The target is an AB hydrolase-1 domain-containing protein from Eubacteriales.

Target sequence: MRNKQVIILVHGFNKNQSDMFTLKMHLIKLGYHCLTVNLPTRFGSLNDCTSVMKTQLEKLLSGVGYQKIHFVGHSMGGLIIRNYLANNSLPGLGRCVFISCPSKGSSLADKFCKLFPFITKILKSLNDLRVNALEIPNPKNTTNLEIGVIAGNKSNLLLGVFLKKENDGRVEVDSTKIETMTDFIIKPYGHKEIHYQPDTASLVDDFLLTGKFNSMR

Starting nanobody, numbered sequentially rather than by an antibody scheme: QVQLVETGGGLVQAGGSLRLSCAASGNISNIVVMGWFRQAPGKQRELVAAIISNGDTEYADSVKGRFTISRDNTKGSVYLQMNSLKPEDTAVYYCAALDLDGAGGLDLYWGRGTQVTVSS

Co-folded model of the target and the binder:
């Protein structure tokens, strides 16, 4: 079942591919072939990151035999995946799982832009992450892409004090939701820890296999 | 991970000067912005001046030409020279630092604040 299935793991804002290594290890133990990308999420815009990912995927997938290519993104990584799929056709596209992804934008990014109006000249992605700043089109070559959304609700980070609604210390639960999502689950984890948890990896596997989360996890 | 300590506040006559200092300690190598905010009684905390890691500075319109921000990147210290002070400059002044490589990956730290009082 999992043989010939590739998972592309996409890290979030101000991180690199190593932030995905724990999730990668869990998924490899489950039998997946996992690849990571390394994207300029500190100083690059959403479009900058998408362009770099396109180039890396062309190289990573060259000569790789696969039946399905799945995407799993953490935080901003989910937005990069959506932006990539809106602008590029990919043969064998499988399912997507977005973990703590600010799909509707981040009220925290709004707060920063108000405190430091100039900051988007340096941290370009903060402009992309503002509430209602982006409208990412549906993926180009599929009308039935199955998207699983995993949200955290443990506000255990310093900046979480600026968030009024249920959140993980960075991203509000409601902001993770996508109208066309196939399934949704909340886990009692913070933003920085959620993708490191073994049961998160199990939820990813359940969704990639069946299109549903196992709520007993 | 980053601690900020302000000094230099006090009481001064209108037209006078003060120099605020903010000492940063901890892991300071990845601070991208440092700055000063102020909060007068009954008002919202507002940006006064900021300095970016590339040396660029930003000022509130109300302080341009009177206040100067500077930074010692090697010590993580930031300074606010306040000249031609007015009674409306009376506030608690807070040092702030925006850090890129802390535990949160983007963290905002505040000092405890220092009182500046400008008498007429």
């Amino acid at each position: 079942m999992r043989n010939k299935q590739v998972i592309i793991l996409v890290h979030g804002f101000n991180k690199n591919q190593s932030d995905m290594f724990t999730l990668k290890m869990h998924l490899i133990k489950l039998g997946y072939h996992c690849l990571t990308v390394n994207l300029p999420t500190r100083f690059g815009s959403l479009n900058d990151c998408t362009s770099v990912m396109k180039t890396q995927l062309e190289k990573l997938l060259s000569g790789v035999g696969y039946q399905k290519i799945h995407f799993v993104g953490h935080s901003m990584g989910g937005l990069i995946i959506r932006n990539y799929l809106a602008n590029n056709s990919l043969p064998g596209l499988g399912r997507c799982v977005f973990i703590s992804c600010p799909s509707k934008g981040s009220s925290l990014a709004d707060k920063f832009c108000k405190l430091f109006p100039f900051i988007t000249k340096i941290l370009k992605s903060l402009n992309d992450l503002r509430v209602n700043a982006l409208e990412i089109p549906n993926p180009k070559n599929t009308t039935n892409l199955e998207i699983g959304v995993i949200a955290g609700n443990k506000s255990n980070l310093l900046l979480g004090v600026f968030l009024k609604k249920e959140n993980d210390g960075r991203v509000e639960v409601d902001s993770t939701k996508i109208e066309t999502m196939t399934d949704f689950i909340i886990k009692p984890y913070g933003h920085k820890e959620i993708h490191y948890q073994p049961d998160t990896a199990s939820l990813v596997d359940d969704f990639l296999l069946t299109g549903k989360f196992n709520s007993m996890r | 991970q980053v601690q900020l300590v302000e000094t230099g506040g006090g009481l001064v006559q209108a037209g006078g000067s003060l120099r605020l200092s903010c000492a940063a300690s901890g892991n300071i190598s990845n601070i991208v912005v440092m700055g000063w905010f102020r909060q007068a009684p009954g008002k919202q905390r507002e940006l006064v001046a900021a300095i970016i890691s590339n040396g660029d500075t930003e000022y509130a319109d109300s302080v341009k030409g009177r206040f100067t921000i500077s930074r010692d990147n090697t010590k993580g210290s930031v300074y606010l020279q306040m000249n031609s002070l007015k009674p409306e400059d009376t506030a608690v002044y807070y040092c702030a630092a925006l850090d890129l490589d802390g535990a949160g990956g983007l963290d905002l730290y505040w000092g405890r604040g220092t009182q500046v009082t400008v008498s007429s």

All structures and binding effects described here are model predictions, not experimental findings.

## Proline at position 108

Against the starting design, which served as the first reference, p.Leu108Pro likely lost on predicted binding, and by a wide margin. Leu108, in the binder's CDR3, had rested against the target's helical residues Phe112 and Phe116. With proline there, the complex could not be modelled reliably. Proline shortens the side chain's reach and restricts the backbone, and either change may have unsettled the loop.

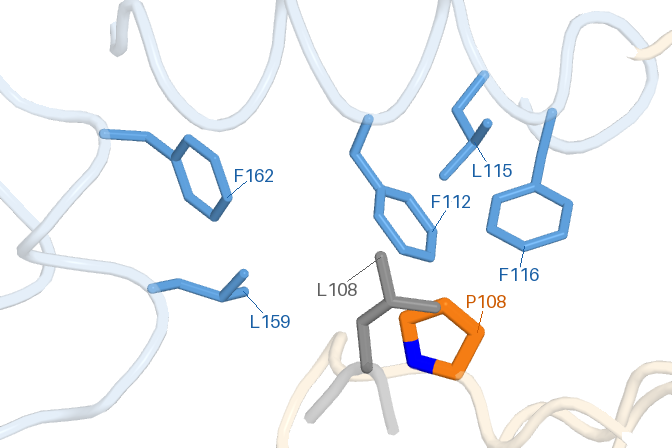
The p.Leu108Pro site, with the old side chain in gray, the new one in orange and target residues Phe112, Leu115, Phe116, Leu159 and Phe162 in blue. Only one of the repeated predictions is pictured each time, with dashes for its possible hydrogen bonds; a bond that most other predictions lack is treated as absent in the text.

## Serine at position 104

In the p.Gly104Ser variant, predicted recognition of the target was much poorer. Gly104 in CDR3 had only grazed target Lys192. Serine made a backbone hydrogen bond to target Arg170, while binder Leu108 lost contact with target Phe112. These small changes do not readily explain so large a loss.

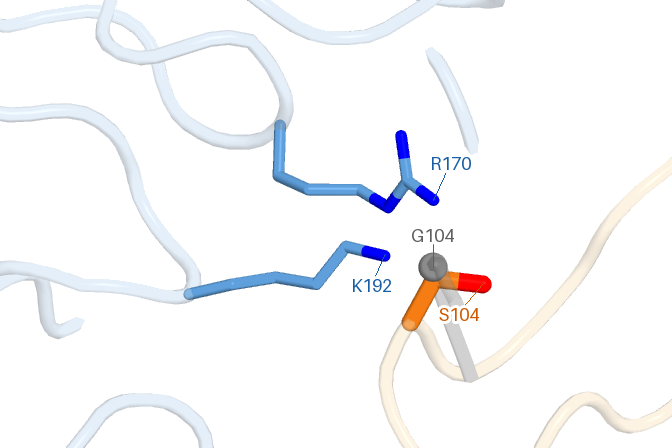
The p.Gly104Ser site beside target Arg170 and Lys192.

## Phenylalanine at position 108

For p.Leu108Phe, the computed result was a large loss of binding relative to the reference. An aromatic ring might seem a natural partner for target Phe112 and Phe116, which the leucine had touched, but no dependable binding arrangement emerged. The ring may have been too bulky or too rigid for the space.

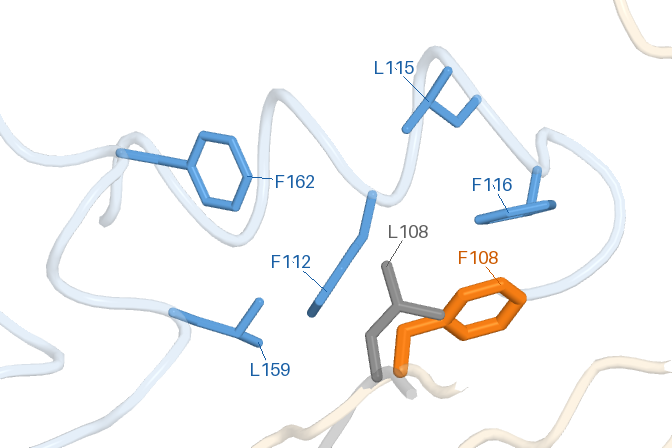
The p.Leu108Phe site among target Phe112, Leu115, Phe116, Leu159 and Phe162.

## Isoleucine at position 100

On this prediction, p.Leu100Ile would make binding much weaker. Leu100 in CDR3 had packed against target Arg42, Phe43 and Leu123. Isoleucine kept Arg42 and Leu123 and picked up target Asn14, but no longer reached Phe43. The two side chains are isomers, which suggests that this site depended on shape as well as hydrophobicity.

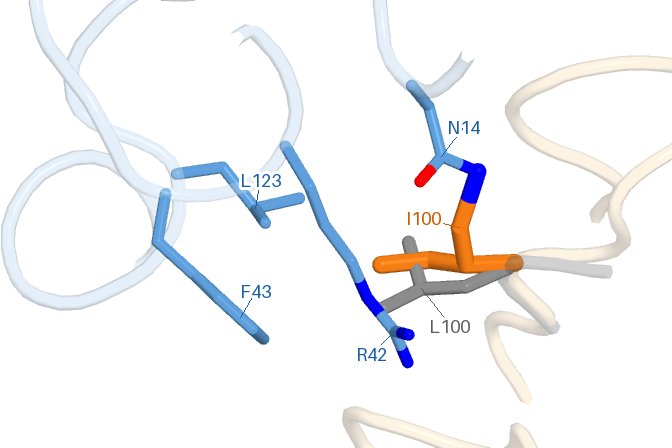
The p.Leu100Ile site with target Asn14, Arg42, Phe43 and Leu123.

## Glutamate at position 104

Once p.Gly104Glu was introduced, the nanobody became a weaker binder in the model. Where glycine had hardly met the target, glutamate formed a salt bridge with target Lys192 and a backbone hydrogen bond to target Arg170. Both look favorable, so the contacts leave the loss unexplained. One possibility is that stripping water from the charged group cost more than the bridge returned.

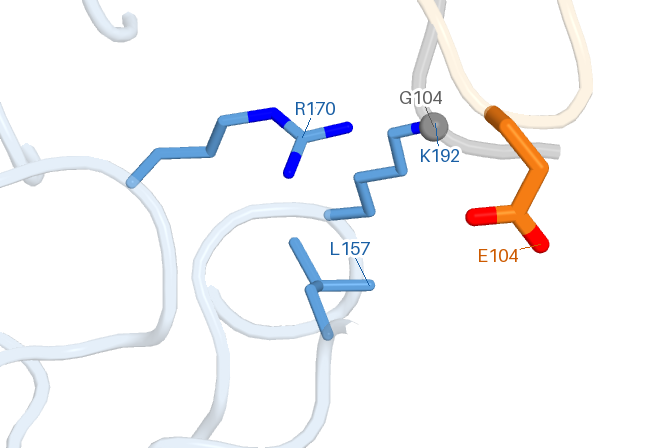
The p.Gly104Glu site near target Leu157, Arg170 and Lys192.

## Methionine at position 108

Variant p.Leu108Met was predicted to be strongly affinity-lowering. Methionine kept the leucine's contact with target Phe116 but not the one with Phe112. With proline, phenylalanine and methionine all faring badly, the position appeared to favor leucine's compact, branched shape over other nonpolar side chains.

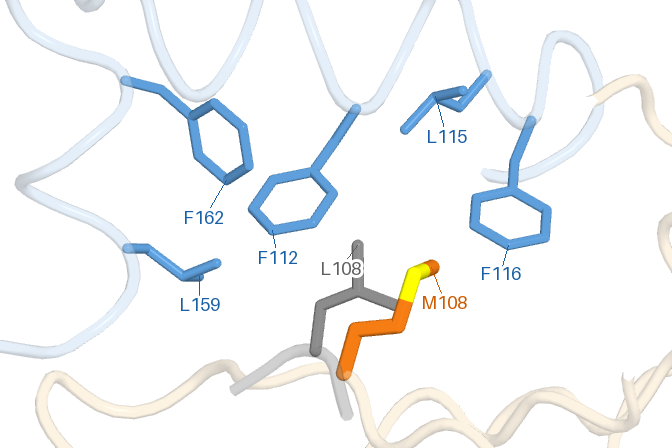
The p.Leu108Met site among target Phe112, Leu115, Phe116, Leu159 and Phe162.

## Phenylalanine at position 33

Against the reference, p.Val33Phe likely lost heavily on modelled binding. Val33 in CDR1 had sat against target Phe116 and Phe118, and the variant could not be placed on the target with confidence. A small side chain already touching two rings plausibly left no room for a third.

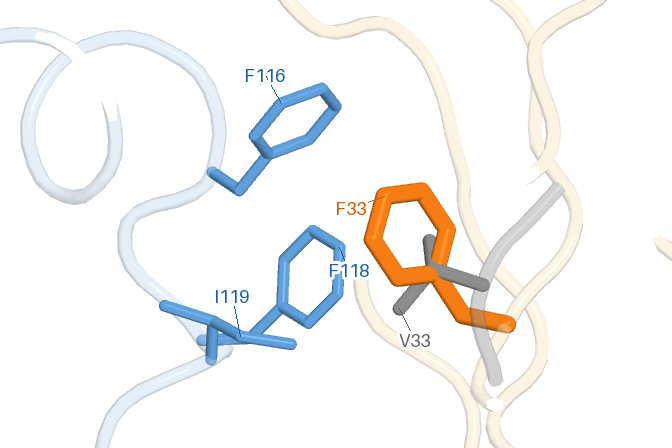
The p.Val33Phe site with target Phe116, Phe118 and Ile119.

## Leucine at position 52

In the p.Ile52Leu variant, predicted recognition of the target was better, and it became the new reference. Ile52 in CDR2 had touched target Phe118 and Ile122. Leucine kept both and added target Ile119.

Nearby, binder Val33 gained contact with target Ile119, binder Ala50 with target Phe116, and binder Asn54 with target Ile122, although binder Leu108 let go of target Phe112. Moving the branch one carbon outward seems to have let this face of the nanobody settle more fully onto the hydrophobic patch.

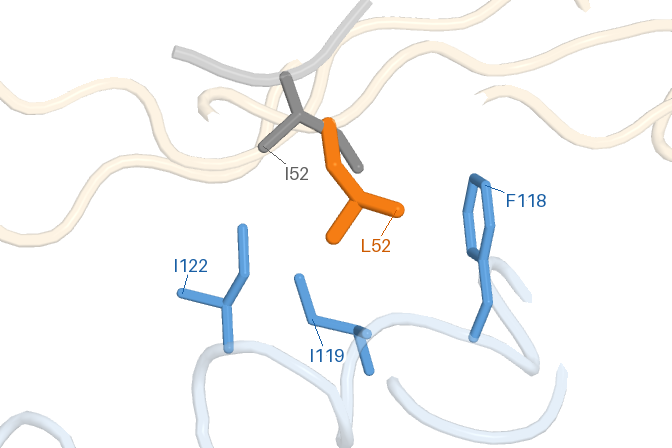
The p.Ile52Leu site with target Phe118, Ile119 and Ile122.

## Glutamine at position 104

For p.Gly104Gln, added to the design carrying Leu52, the computed result was a loss of binding relative to the reference. Glycine had brushed target Lys15 and Lys192, whereas glutamine packed against Lys192 alone. In this background, that contact may have been too little to pay for fitting a side chain into the loop.

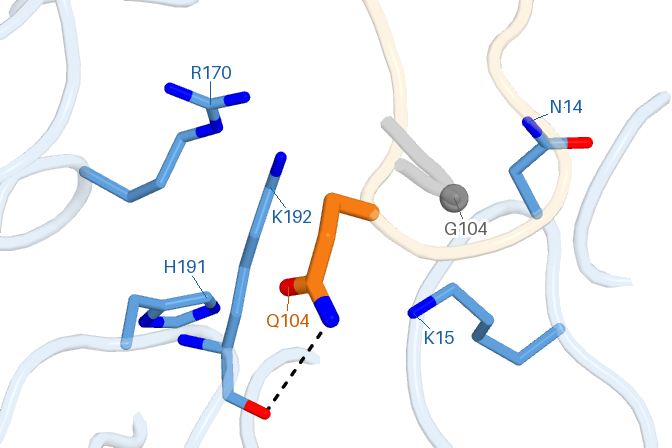
The p.Gly104Gln site near target Asn14, Lys15, Arg170, His191 and Lys192.

## Valine at position 34

On this prediction, p.Met34Val would make binding stronger, so it joined p.Ile52Leu in the reference. Met34 in CDR1 had made no consistent contact with the target, and valine only skimmed target Phe116. A hydrogen bond between binder Asn30 and target Arg42 also disappeared.

The contacts therefore do not account for the gain. This position usually points into the core of a nanobody, so a smaller residue may have acted indirectly by shifting the neighboring loops.

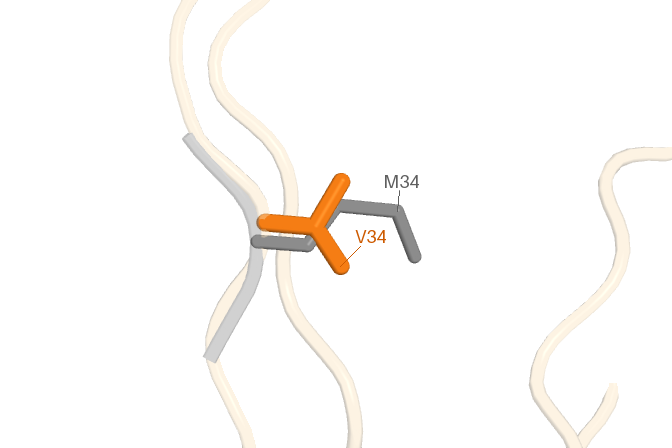
The p.Met34Val site, with no target residue close enough to be drawn.

## Glutamine at position 104, with Val34

Once p.Gly104Gln was introduced into this updated reference, the nanobody became a tighter binder in the model, and the mutation was carried forward. Gly104 here had a backbone hydrogen bond to target Arg170. Glutamine kept it, added another to target Lys192, packed against target Leu157 and Leu158, and hydrogen-bonded to the backbone of Leu158.

Binder Leu52, Leu106 and Leu108 gained contacts with target Ile119, Leu159 and Phe162, respectively. In exchange, binder Leu98 left target Phe116, and binder Ala103 and Gly105 lost their backbone hydrogen bonds to target Lys192 and Asn14.

The same mutation had been unfavorable with Met34, the only sequence difference between the two backgrounds. Val34 presumably allowed CDR3 to sit where glutamine could use both its nonpolar stem and its amide tip.

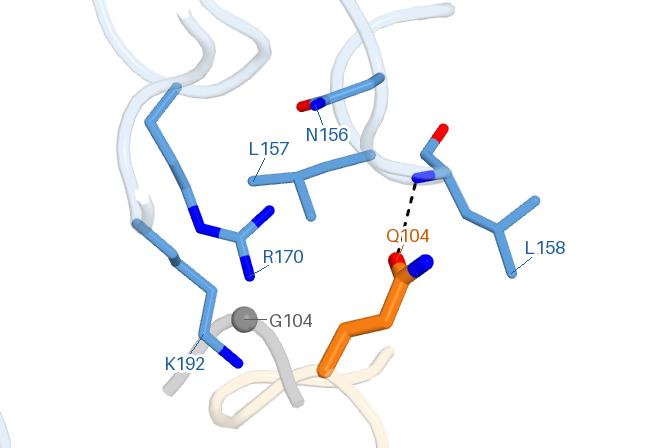
The p.Gly104Gln site with target Asn156, Leu157, Leu158, Arg170 and Lys192.

## Proline at position 106

Variant p.Leu106Pro was predicted to be affinity-lowering. Leu106 in CDR3 had packed against target Phe112 and Leu159, with a backbone hydrogen bond to target Arg170. Proline retained only the hydrogen bond. Binder Val32 also lost target Ile119 and Leu123, and binder Leu108 lost target Phe162. The backbone bond was apparently no substitute for the hydrophobic packing.

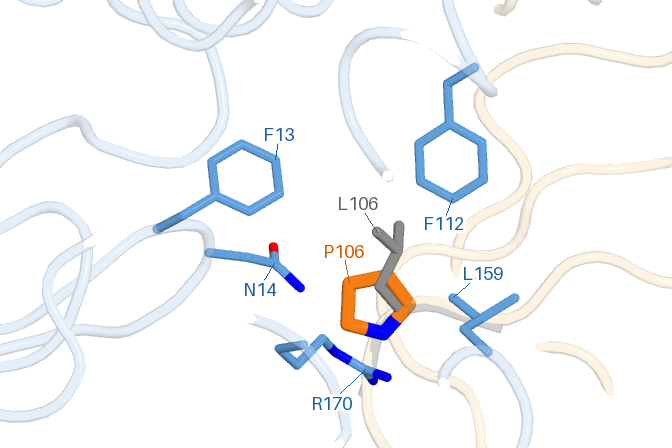
The p.Leu106Pro site with target Phe13, Asn14, Phe112, Leu159 and Arg170.

## Serine at position 103

Against the reference, p.Ala103Ser likely tied on predicted binding. Both alanine and serine at this CDR3 position made only glancing contact with target Lys192, so the added hydroxyl seemed to have little to gain or disturb. The reference kept Ala103.

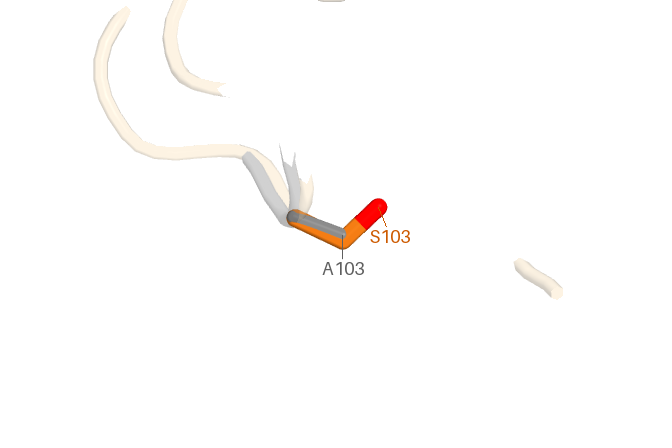
The p.Ala103Ser site, with no target residue near enough to be drawn.

## Glutamine at position 100

In the p.Leu100Gln variant, predicted recognition of the target was far poorer. In the reference, Leu100 had packed against target Asn14, Arg42, Phe43 and Leu123 and made a backbone hydrogen bond to Asn14. Glutamine touched and hydrogen-bonded to Asn14 and Arg42 but gave up both hydrophobic partners.

The salt bridge between binder Asp101 and target Arg42 also broke, and binder Val32 and Leu52 lost target Ile122 and Ile119, respectively. New contacts from binder Ala103, Gln104 and Leu106 did not compensate. As with isoleucine, the loss coincided with leaving target Phe43, hinting that this contact mattered.

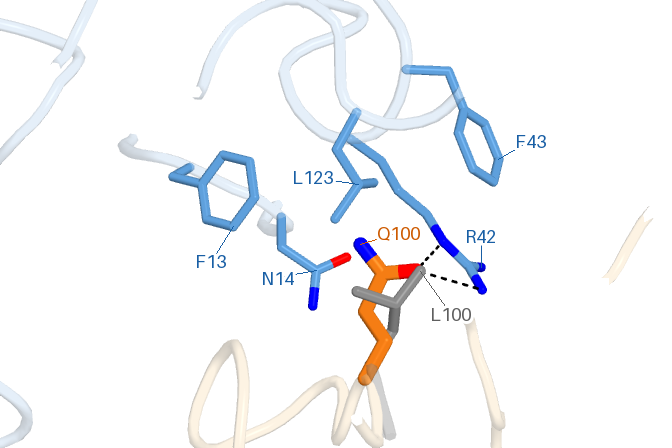
The p.Leu100Gln site with target Phe13, Asn14, Arg42, Phe43 and Leu123.

## Alanine at position 53

For p.Ser53Ala, the computed result was binding about on a par with the reference. Ser53 in CDR2 had lain at the fringe of target Ile122, and alanine did the same. The hydroxyl probably contributed little, and the mutation was not kept.

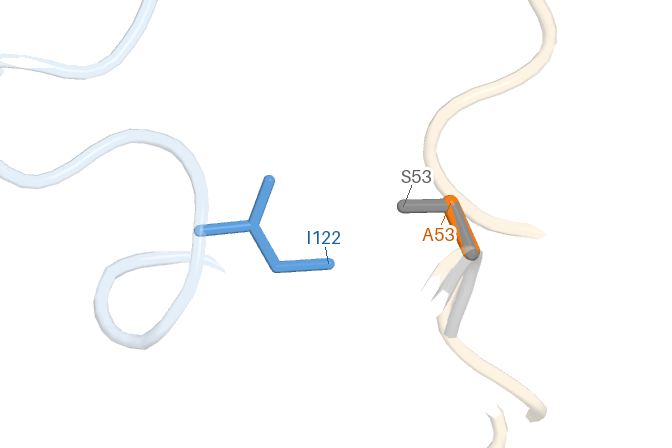
The p.Ser53Ala site beside target Ile122.

## Tyrosine at position 105

On this prediction, p.Gly105Tyr would make binding weaker. Gly105 in CDR3 had scarcely reached target Lys192. Tyrosine packed against target Phe13, Arg170, His191 and Lys192, hydrogen-bonded to His191 and made a backbone hydrogen bond to target Asn14.

Its neighbors changed too. The backbone hydrogen bond to target Lys192 passed from binder Gln104 to Ala103, while binder Leu106 and Leu108 lost target Leu159 and Phe162. The ring may have won its own contacts by pulling the loop out of the arrangement that came with Gln104.

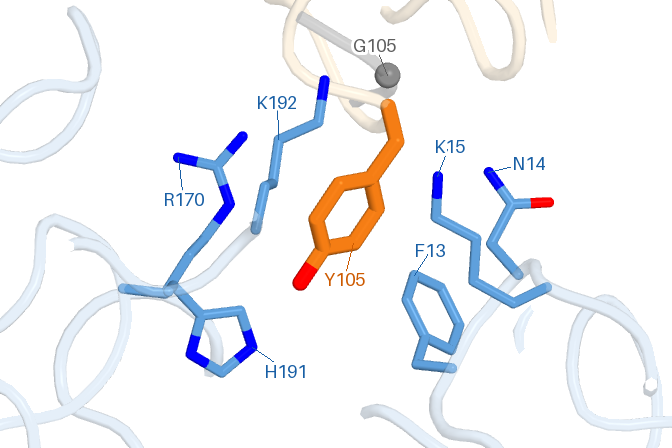
The p.Gly105Tyr site with target Phe13, Asn14, Lys15, Arg170, His191 and Lys192.

## Proline at position 100

Once p.Leu100Pro was introduced, the nanobody became a much weaker binder in the model, and no trustworthy complex was obtained. Proline probably could not reproduce leucine's reach to target Phe43 and Leu123. Its constrained backbone may also have disrupted the hydrogen bond to target Asn14.

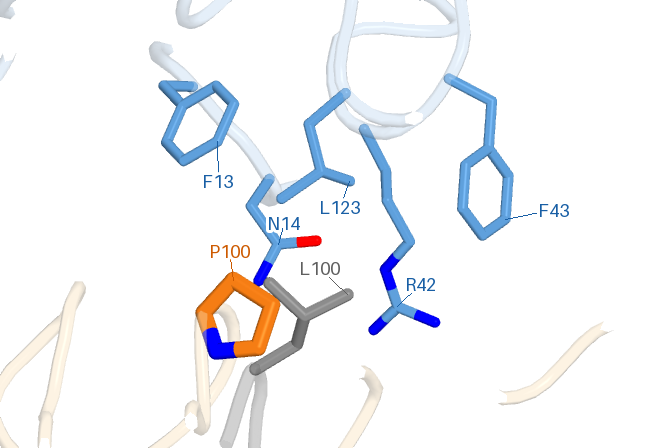
The p.Leu100Pro site with target Phe13, Asn14, Arg42, Phe43 and Leu123.

## What this target wants from a binder

The best design overall was p.Met34Val/p.Ile52Leu/p.Gly104Gln. It was predicted to bind far better than the starting nanobody, and its interface was modelled with confidence.

Final sequence: QVQLVETGGGLVQAGGSLRLSCAASGNISNIVVVGWFRQAPGKQRELVAAILSNGDTEYADSVKGRFTISRDNTKGSVYLQMNSLKPEDTAVYYCAALDLDGAQGLDLYWGRGTQVTVSS

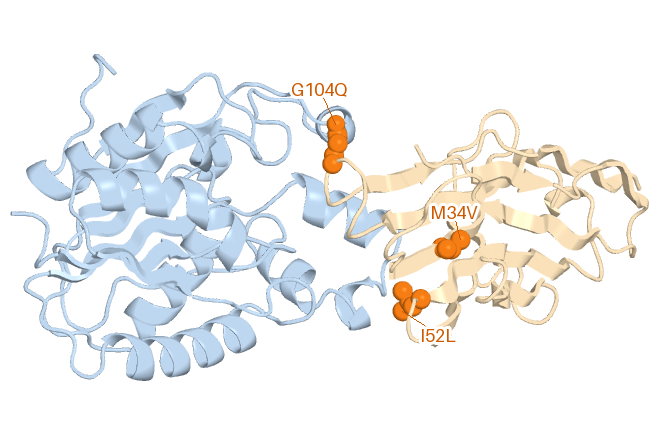
The whole final complex, with the target in pale blue, the binder in pale orange and the side chains changed from the start as orange spheres.

The predictions favored aliphatic side chains fitted closely to the target's hydrophobic stretch from Phe112 to Leu123. Binder Val32, Val33, Leu52 and Leu98 covered it, joined by Asn54, framework Phe37 and Glu58, which also formed a salt bridge with target Lys121. Leucine suited position 52 better than isoleucine, and valine suited position 33 far better than phenylalanine.

In CDR3, the predictions favored keeping leucine at three positions: Leu100 against target Phe43 and Leu123, Leu106 against target Phe112 and Leu159, and Leu108 against target Phe162. Polar contacts framed this packing, with binder Asp101 bridging to target Arg42 and the loop's backbone bonding to target Asn14, Arg170 and Lys192. Binder Gln104 extended the interface to target Leu157 and Leu158, but helped only with Val34 in place, so a rejected mutation can be worth retesting in a new background.

The changes to avoid were proline or even similar hydrophobic residues in place of the CDR3 leucines tested, and aromatic bulk at binder positions 33 and 105. Serine and glutamate at 104 were also unfavorable, though tried only in the starting design. Peripheral positions 53 and 103 tolerated small swaps. Extra hydrogen bonds or salt bridges did not by themselves ensure better predicted binding, and the predictions favored adding them where the leucines kept their hydrophobic packing.